The target is a two component transcriptional regulator from Acetobacteraceae, possibly a single domain of it.

Target sequence: MRILLVEDEFLIRLTLAEALTDAGYDVLEAESGDQALGVLEQDPSIRVLLTDIQLPGQLNGLALASKARATRPALPVIYMTGRPDTMADTTQGNLDAFIAKPYLPSQVAATVRRLTEE

Starting minibinder sequence: ESEKERKFKKYLRQFERLFNDPAYRESTPDFRRLFRVFERAFKEYGGSEESRRIVERYREEYERII

Every structure and every statement about binding here comes from prediction, and none from measurement.

The first variant makes the replacement A41->L in the binder's third helix, where the alanine touches the target's F10. It is more likely to bind, by the model, and becomes the incumbent. The leucine keeps F10 and also reaches the target's L11 and L14, while the binder's Q14 and L34 settle against L11. The longer side chain probably fills space over this hydrophobic patch that a methyl group leaves open.

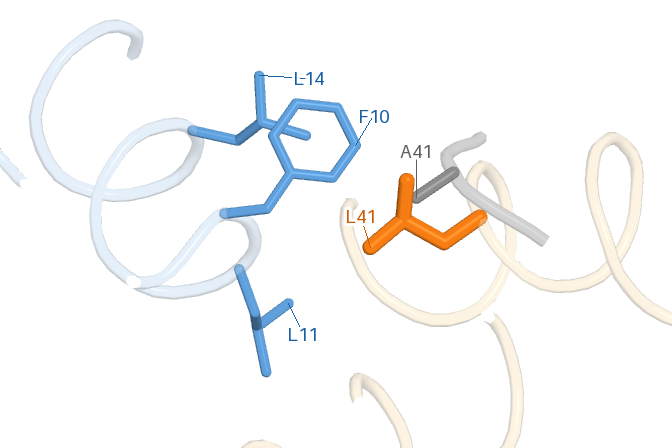
A41->L beside the target's F10, L11 and L14, with the old side chain in gray, the new one in orange and target residues in blue. Throughout, dashed lines are the polar contacts of just the one model drawn; some don't hold up in repeat predictions, and the text doesn't count them.

In the binder's second helix, A23->P replaces an alanine that only grazes the target's L104. The change is predicted to be tolerated, with no gain, so the incumbent stays. Proline rests more fully against L104, but that extra contact seems too small to matter.

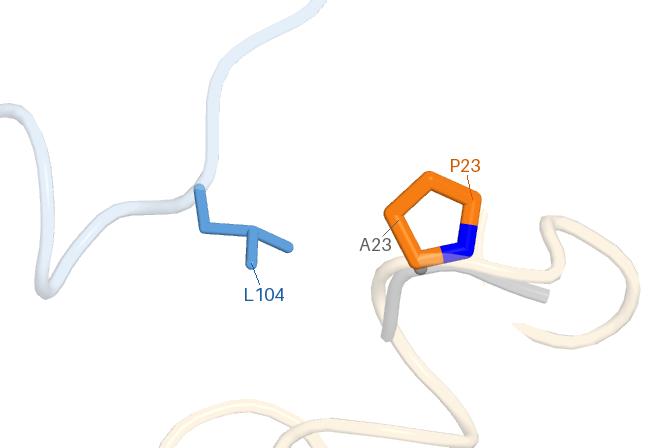
A23->P beside the target's L104.

R17->Y/Y24->W/V37->F alters all three interface helices. The binder's R17 forms a salt bridge with the target's E9, Y24 lies on the target's L104 and P105, and V37 meets its L11, L14 and T15. The model finds this variant about as likely to bind as the incumbent, which is kept. Y17 makes no lasting contact, W24 holds the same partners as the tyrosine, and F37 trades L11 for E18, while the binder's L41 loses L14. Larger rings appear to fit without adding anything, although gains and losses could be cancelling.

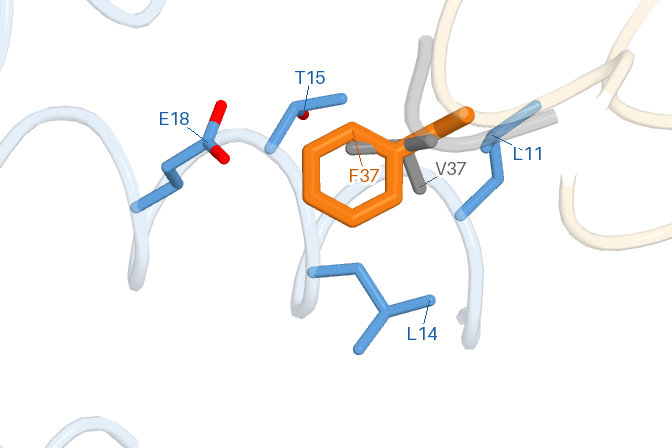
V37->F with the target's L11, L14, T15 and E18.

F38->M replaces a third-helix phenylalanine at the edge of the target's L11. The variant is less likely to bind, by the model, and is dropped. Methionine has no stable contact with the target, the binder's F15 and L41 both lose L11, and its Q14 stops resting on E9. Since the ring itself touches so little, its role may be to brace the binder's other side chains around L11.

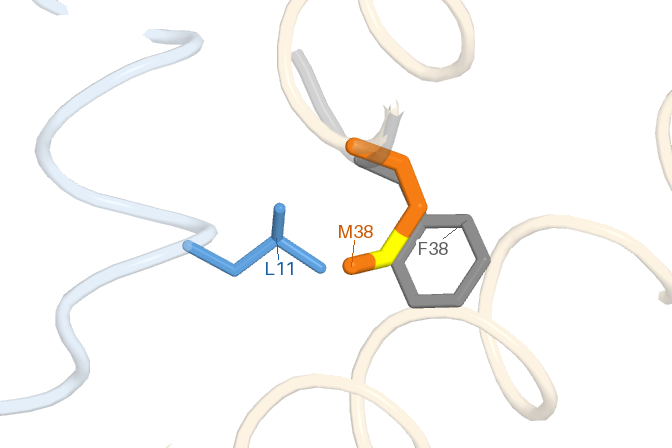
F38->M near the target's L11.

L18->F/L41->A enlarges a first-helix leucine that brushes the target's L11 and I12, and shortens the leucine covering its F10, L11 and L14. The pair is predicted to be severely damaging and is discarded. The model cannot place this binder with confidence, so there are no new contacts to read. Returning to alanine presumably gives up the earlier gain, and a ring at position 18 may add crowding.

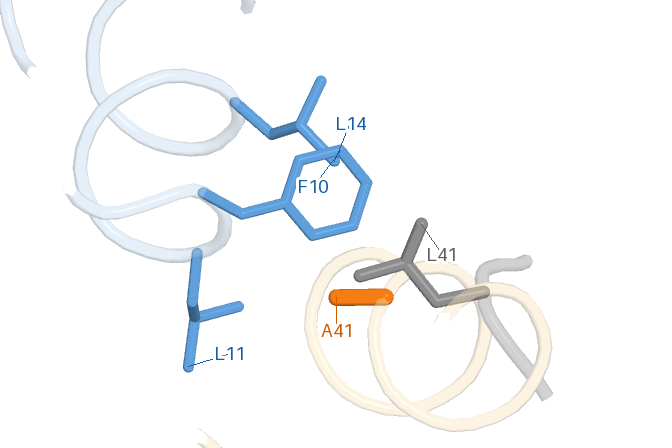
L41->A with the target's F10, L11 and L14.

In F15->V/Y24->L/R33->V, three large binder side chains shrink. F15 sits on the target's L11 and Y24 on its L104 and P105, while R33 runs along its T15, E18 and A19 to a salt bridge with D22. By the model, the result is far less likely to bind, and the incumbent stands. V15 still touches L11, but L24 retains only L104, and V33 only E18 and A19. The binder's R36 takes over the bridge to D22, while Q14 and R17 lose the target's E9 and Q14 loses its hydrogen bond to the L11 backbone. The losses are too widespread to assign to one replacement.

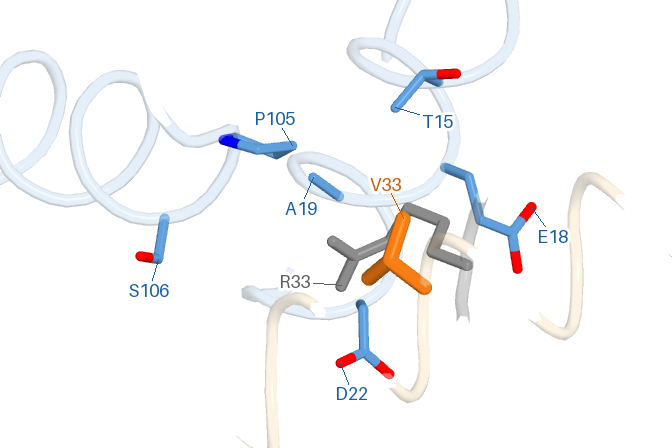
R33->V among the target's T15, E18, A19, D22, P105 and S106.

Y24->L/Y45->F changes two binder tyrosines, one on the target's L104 and P105 and the other on its F10. This is predicted to be damaging and is not kept. F45 preserves the F10 contact, whereas L24 again fails to reach P105. Among other shifts, the binder's D30 loses L104 and V37 loses T15. Tryptophan held P105 in a tolerated variant, so position 24 probably needs the reach of an aromatic ring, though the missing hydroxyl at 45 could contribute.

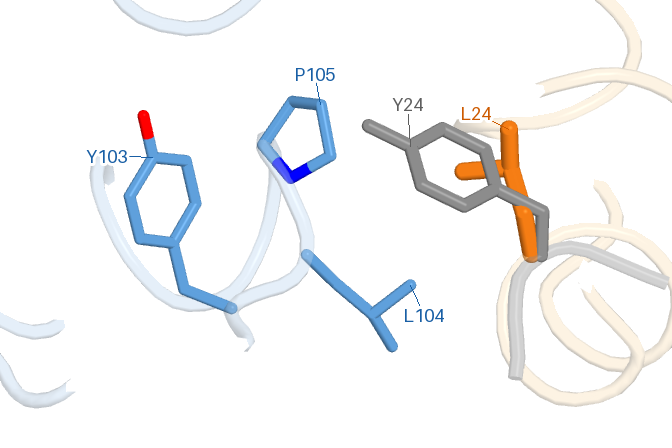
Y24->L with the target's Y103, L104 and P105.

E1->P changes the binder's N-terminal residue, which has no consistent contact with the target. The predicted effect is neutral, and the incumbent is unchanged. Proline makes no contact either, as expected this far from the interface.

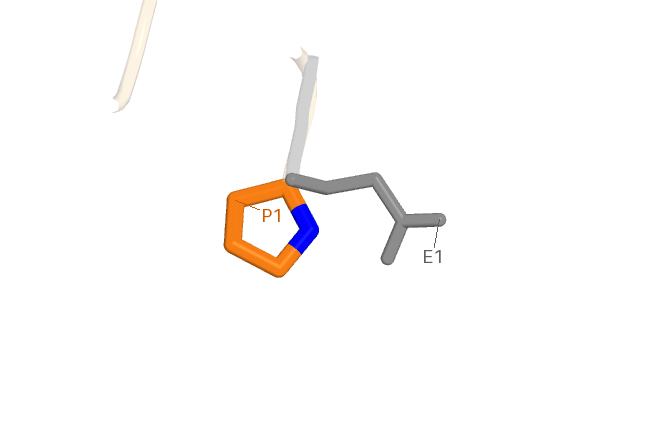
E1->P, with no target residue near enough to be drawn.

L18->P/D21->S replaces the first-helix leucine that skims the target's L11 and I12, along with a loop aspartate that stays clear of the target. The combination is predicted to be advantageous and becomes the incumbent. P18 just reaches I12, and S21 has no steady partner. Elsewhere, the binder's Q14 gains a hydrogen bond to the backbone of the target's F10, and F38 closes onto L11. In exchange, Q14 and L34 loosen their packing with L11, and the bridge from R17 to E9 disappears. Proline may reshape the end of the helix and reseat its neighbors, but the two replacements cannot be separated.

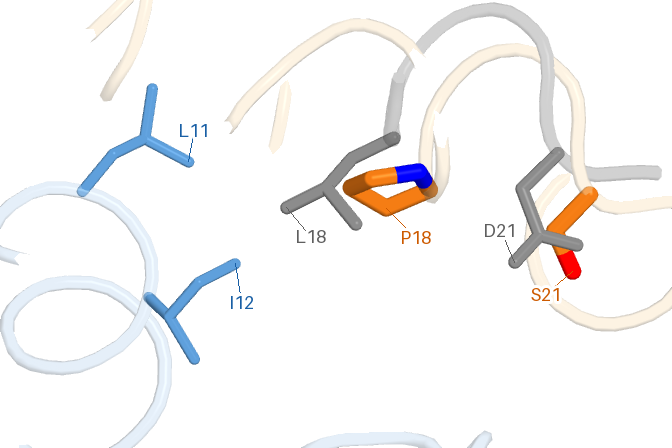
L18->P/D21->S near the target's L11 and I12.

Q14->E/P29->E/F31->L includes the binder glutamine that lies against the target's E9 and hydrogen bonds to the backbone of F10 and L11. P29 and F31, in the third helix, do not engage the target. The set is predicted to be tolerated but no better, and is not adopted. E14 keeps the backbone bonds while bringing its negative charge close to E9. E29 grazes the target's S106 and L31 touches nothing. The binder's R17 regains its bridge to E9, perhaps offsetting the repulsion, while A23 gains the target's L104 and F15 loses L11.

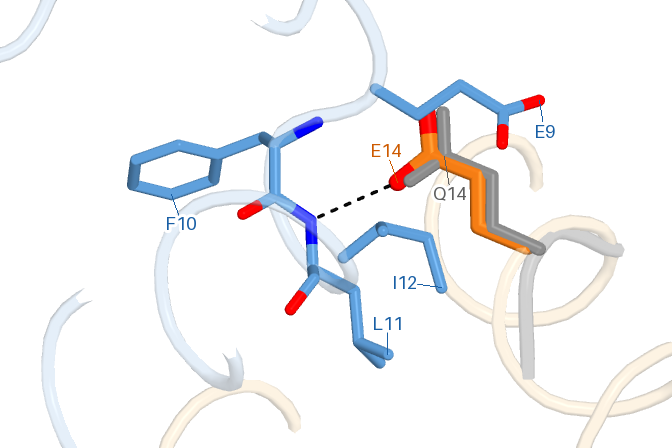
Q14->E with the target's E9, F10, L11 and I12.

F15->M/L34->I/R40->Y involves the binder phenylalanine on the target's L11, a leucine in light contact with its L11 and T15, and an arginine paired with its E18. This variant is much less likely to bind, by the model, and is set aside. No reliable complex emerges, so contacts cannot explain the result. A flexible methionine and a beta-branched isoleucine might disturb the packing around L11, but the tyrosine cannot be excluded.

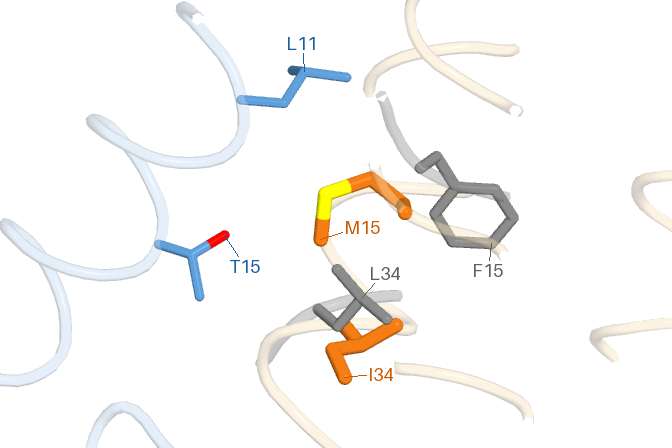
L34->I and F15->M near the target's L11 and T15.

In S27->N/R36->S/G47->T, the binder's loop residue S27 lightly touches the target's L104 and S106, R36 in the third helix forms a salt bridge with its E18, and G47 lies in a loop off the interface. The model rates the variant more likely to bind, and all three replacements are carried forward. N27 hydrogen bonds to S106, while S36 and T47 make no steady contact. The binder's S21 and A23 now meet the target's P102, although R17 comes near the like-charged K101. A closer fit along this target loop is a plausible cause, with no single replacement shown to be responsible.

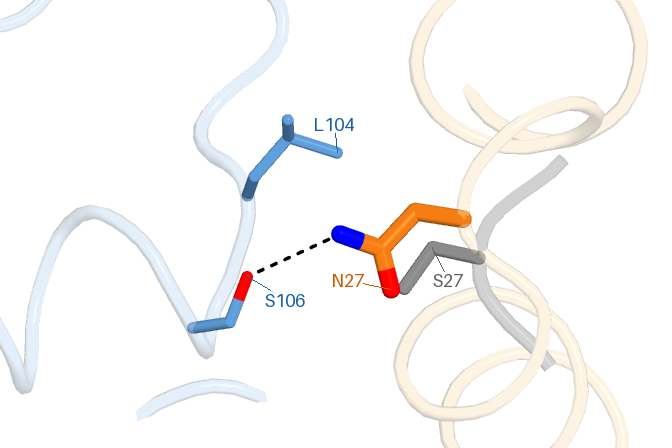
S27->N with the target's L104 and S106.

R40->M acts on another third-helix arginine that pairs with the target's E18. It is predicted to be tolerated, without displacing the incumbent. Methionine gives up the salt bridge and leans on the target's L14. Either the new contact compensates, or the bridge is worth little.

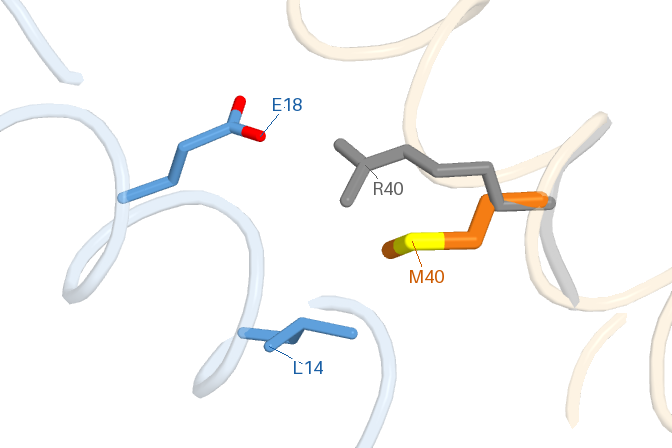
R40->M with the target's L14 and E18.

R40->G removes the same binder side chain, and its link to the target's E18, altogether. Binding is about as likely as before, by the model, and the incumbent keeps its arginine. Glycine offers no contact in return, which suggests that this bridge is dispensable, perhaps because the binder's R33 also pairs with E18.

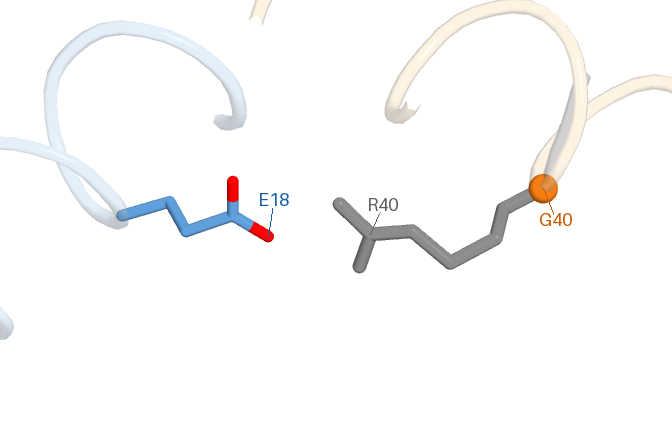
R40->G near the target's E18.

Y11->H/R40->Y/L41->F changes the binder's first-helix tyrosine on the target's F10, the arginine paired with E18, and the leucine spanning F10, L11 and L14. The prediction is that it is highly damaging, and it is rejected. H11 leaves F10 and only brushes the target's L11. Y40 takes up L14, which F41 no longer reaches, and the binder's F15 and F38 both come away from L11. Bulky rings at 40 and 41 may prop the helix off the hydrophobic patch, and the more polar histidine may cover F10 poorly.

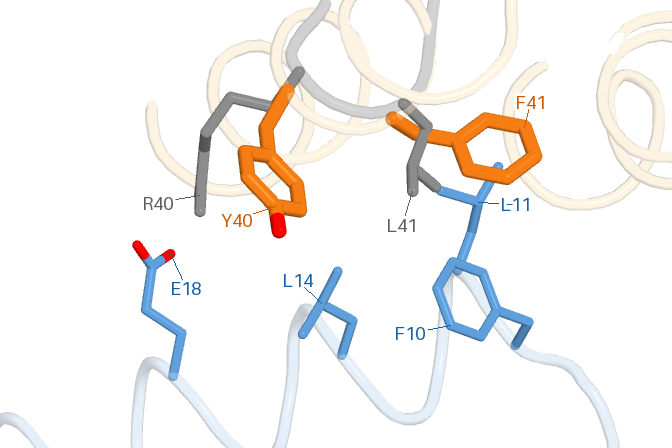
L41->F and R40->Y with the target's F10, L11, L14 and E18.

Y11->I replaces that same binder tyrosine on the target's F10, this time alone. It is predicted to be tolerated, and the incumbent remains. Isoleucine keeps the F10 contact, joined by the binder's K7 and Y45, while Q14 gains the target's L11 and F38 loses it. Nonpolar cover for F10 apparently need not be aromatic.

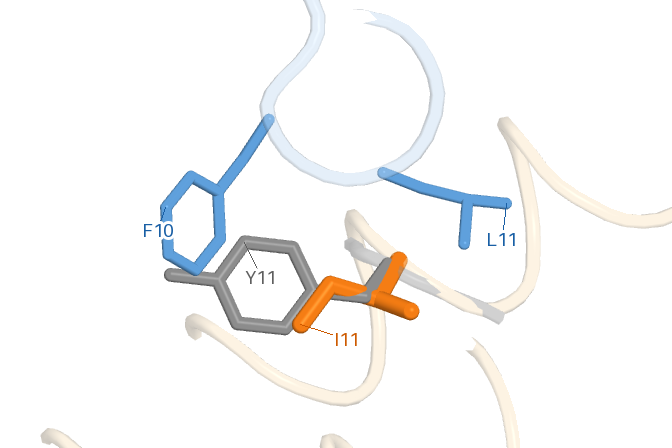
Y11->I with the target's F10 and L11.

D30->V/R33->V/F38->M falls entirely in the binder's third helix. D30 lies against the target's L104, P105 and S106, hydrogen bonding to the serine's side chain and backbone. R33 spans its T15, E18, A19 and P105 and forms salt bridges with E18 and D22, and F38 rests on its L11. The variant is far less likely to bind, by the model, and is not retained. Its placement on the target is too uncertain to yield contacts. Valine can supply neither the side-chain hydrogen bonds nor the charge pairs, which probably compounds the cost seen with F38->M alone.

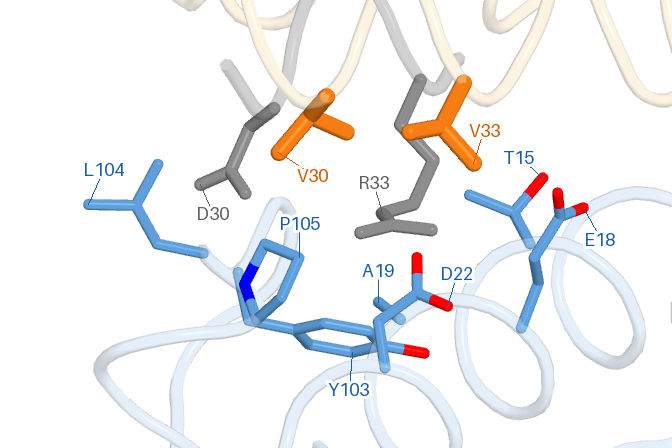
R33->V and D30->V among the target's T15, E18, A19, D22, Y103, L104 and P105.

The best design carries A41->L/L18->P/D21->S/S27->N/R36->S/G47->T. It is far more likely to bind than the starting design, by the model, and its interface is predicted with confidence.

Final sequence: ESEKERKFKKYLRQFERPFNSPAYRENTPDFRRLFSVFERLFKEYGTSEESRRIVERYREEYERII

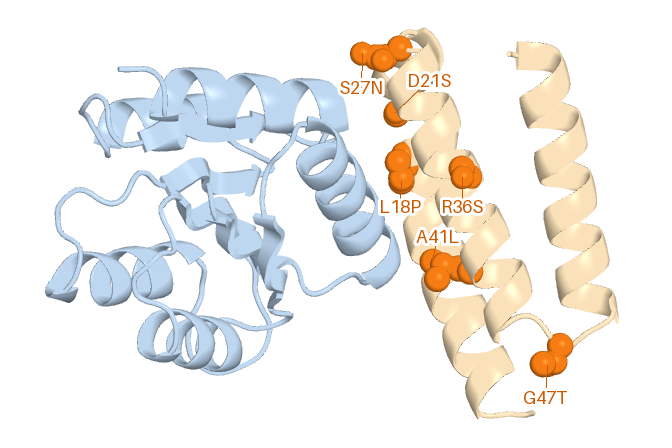
The whole final complex, with the target in pale blue, the binder in pale orange and side chains that differ from the start as orange spheres.

The predictions favor close nonpolar cover of the target's F10, L11 and L14. Leucine at binder position 41 and phenylalanine at 38 have the clearest support, each from a single replacement. F15 and V37 complete the patch, position 11 accepts tyrosine or isoleucine, and Q14 adds hydrogen bonds to the target's backbone.

Along the target's P102 to S106, the predictions favor an aromatic residue at binder position 24 and short hydrogen-bonding side chains, N27 and D30, facing S106. Between the two regions, the binder's R33 supplies a long, positive side chain for the target's E18 and D22. These preferences, like that for P18 with S21, rest on combined replacements and are less certain. The salt bridges from binder positions 17, 36 and 40 appear expendable.

The predictions argue against methionine at binder position 38 and a return to alanine at 41. They also counsel caution with leucine at 24, valine at 30 or 33, loss of the ring at 15, and added rings at 18, 40 or 41, all of which appear only in combinations predicted to be damaging.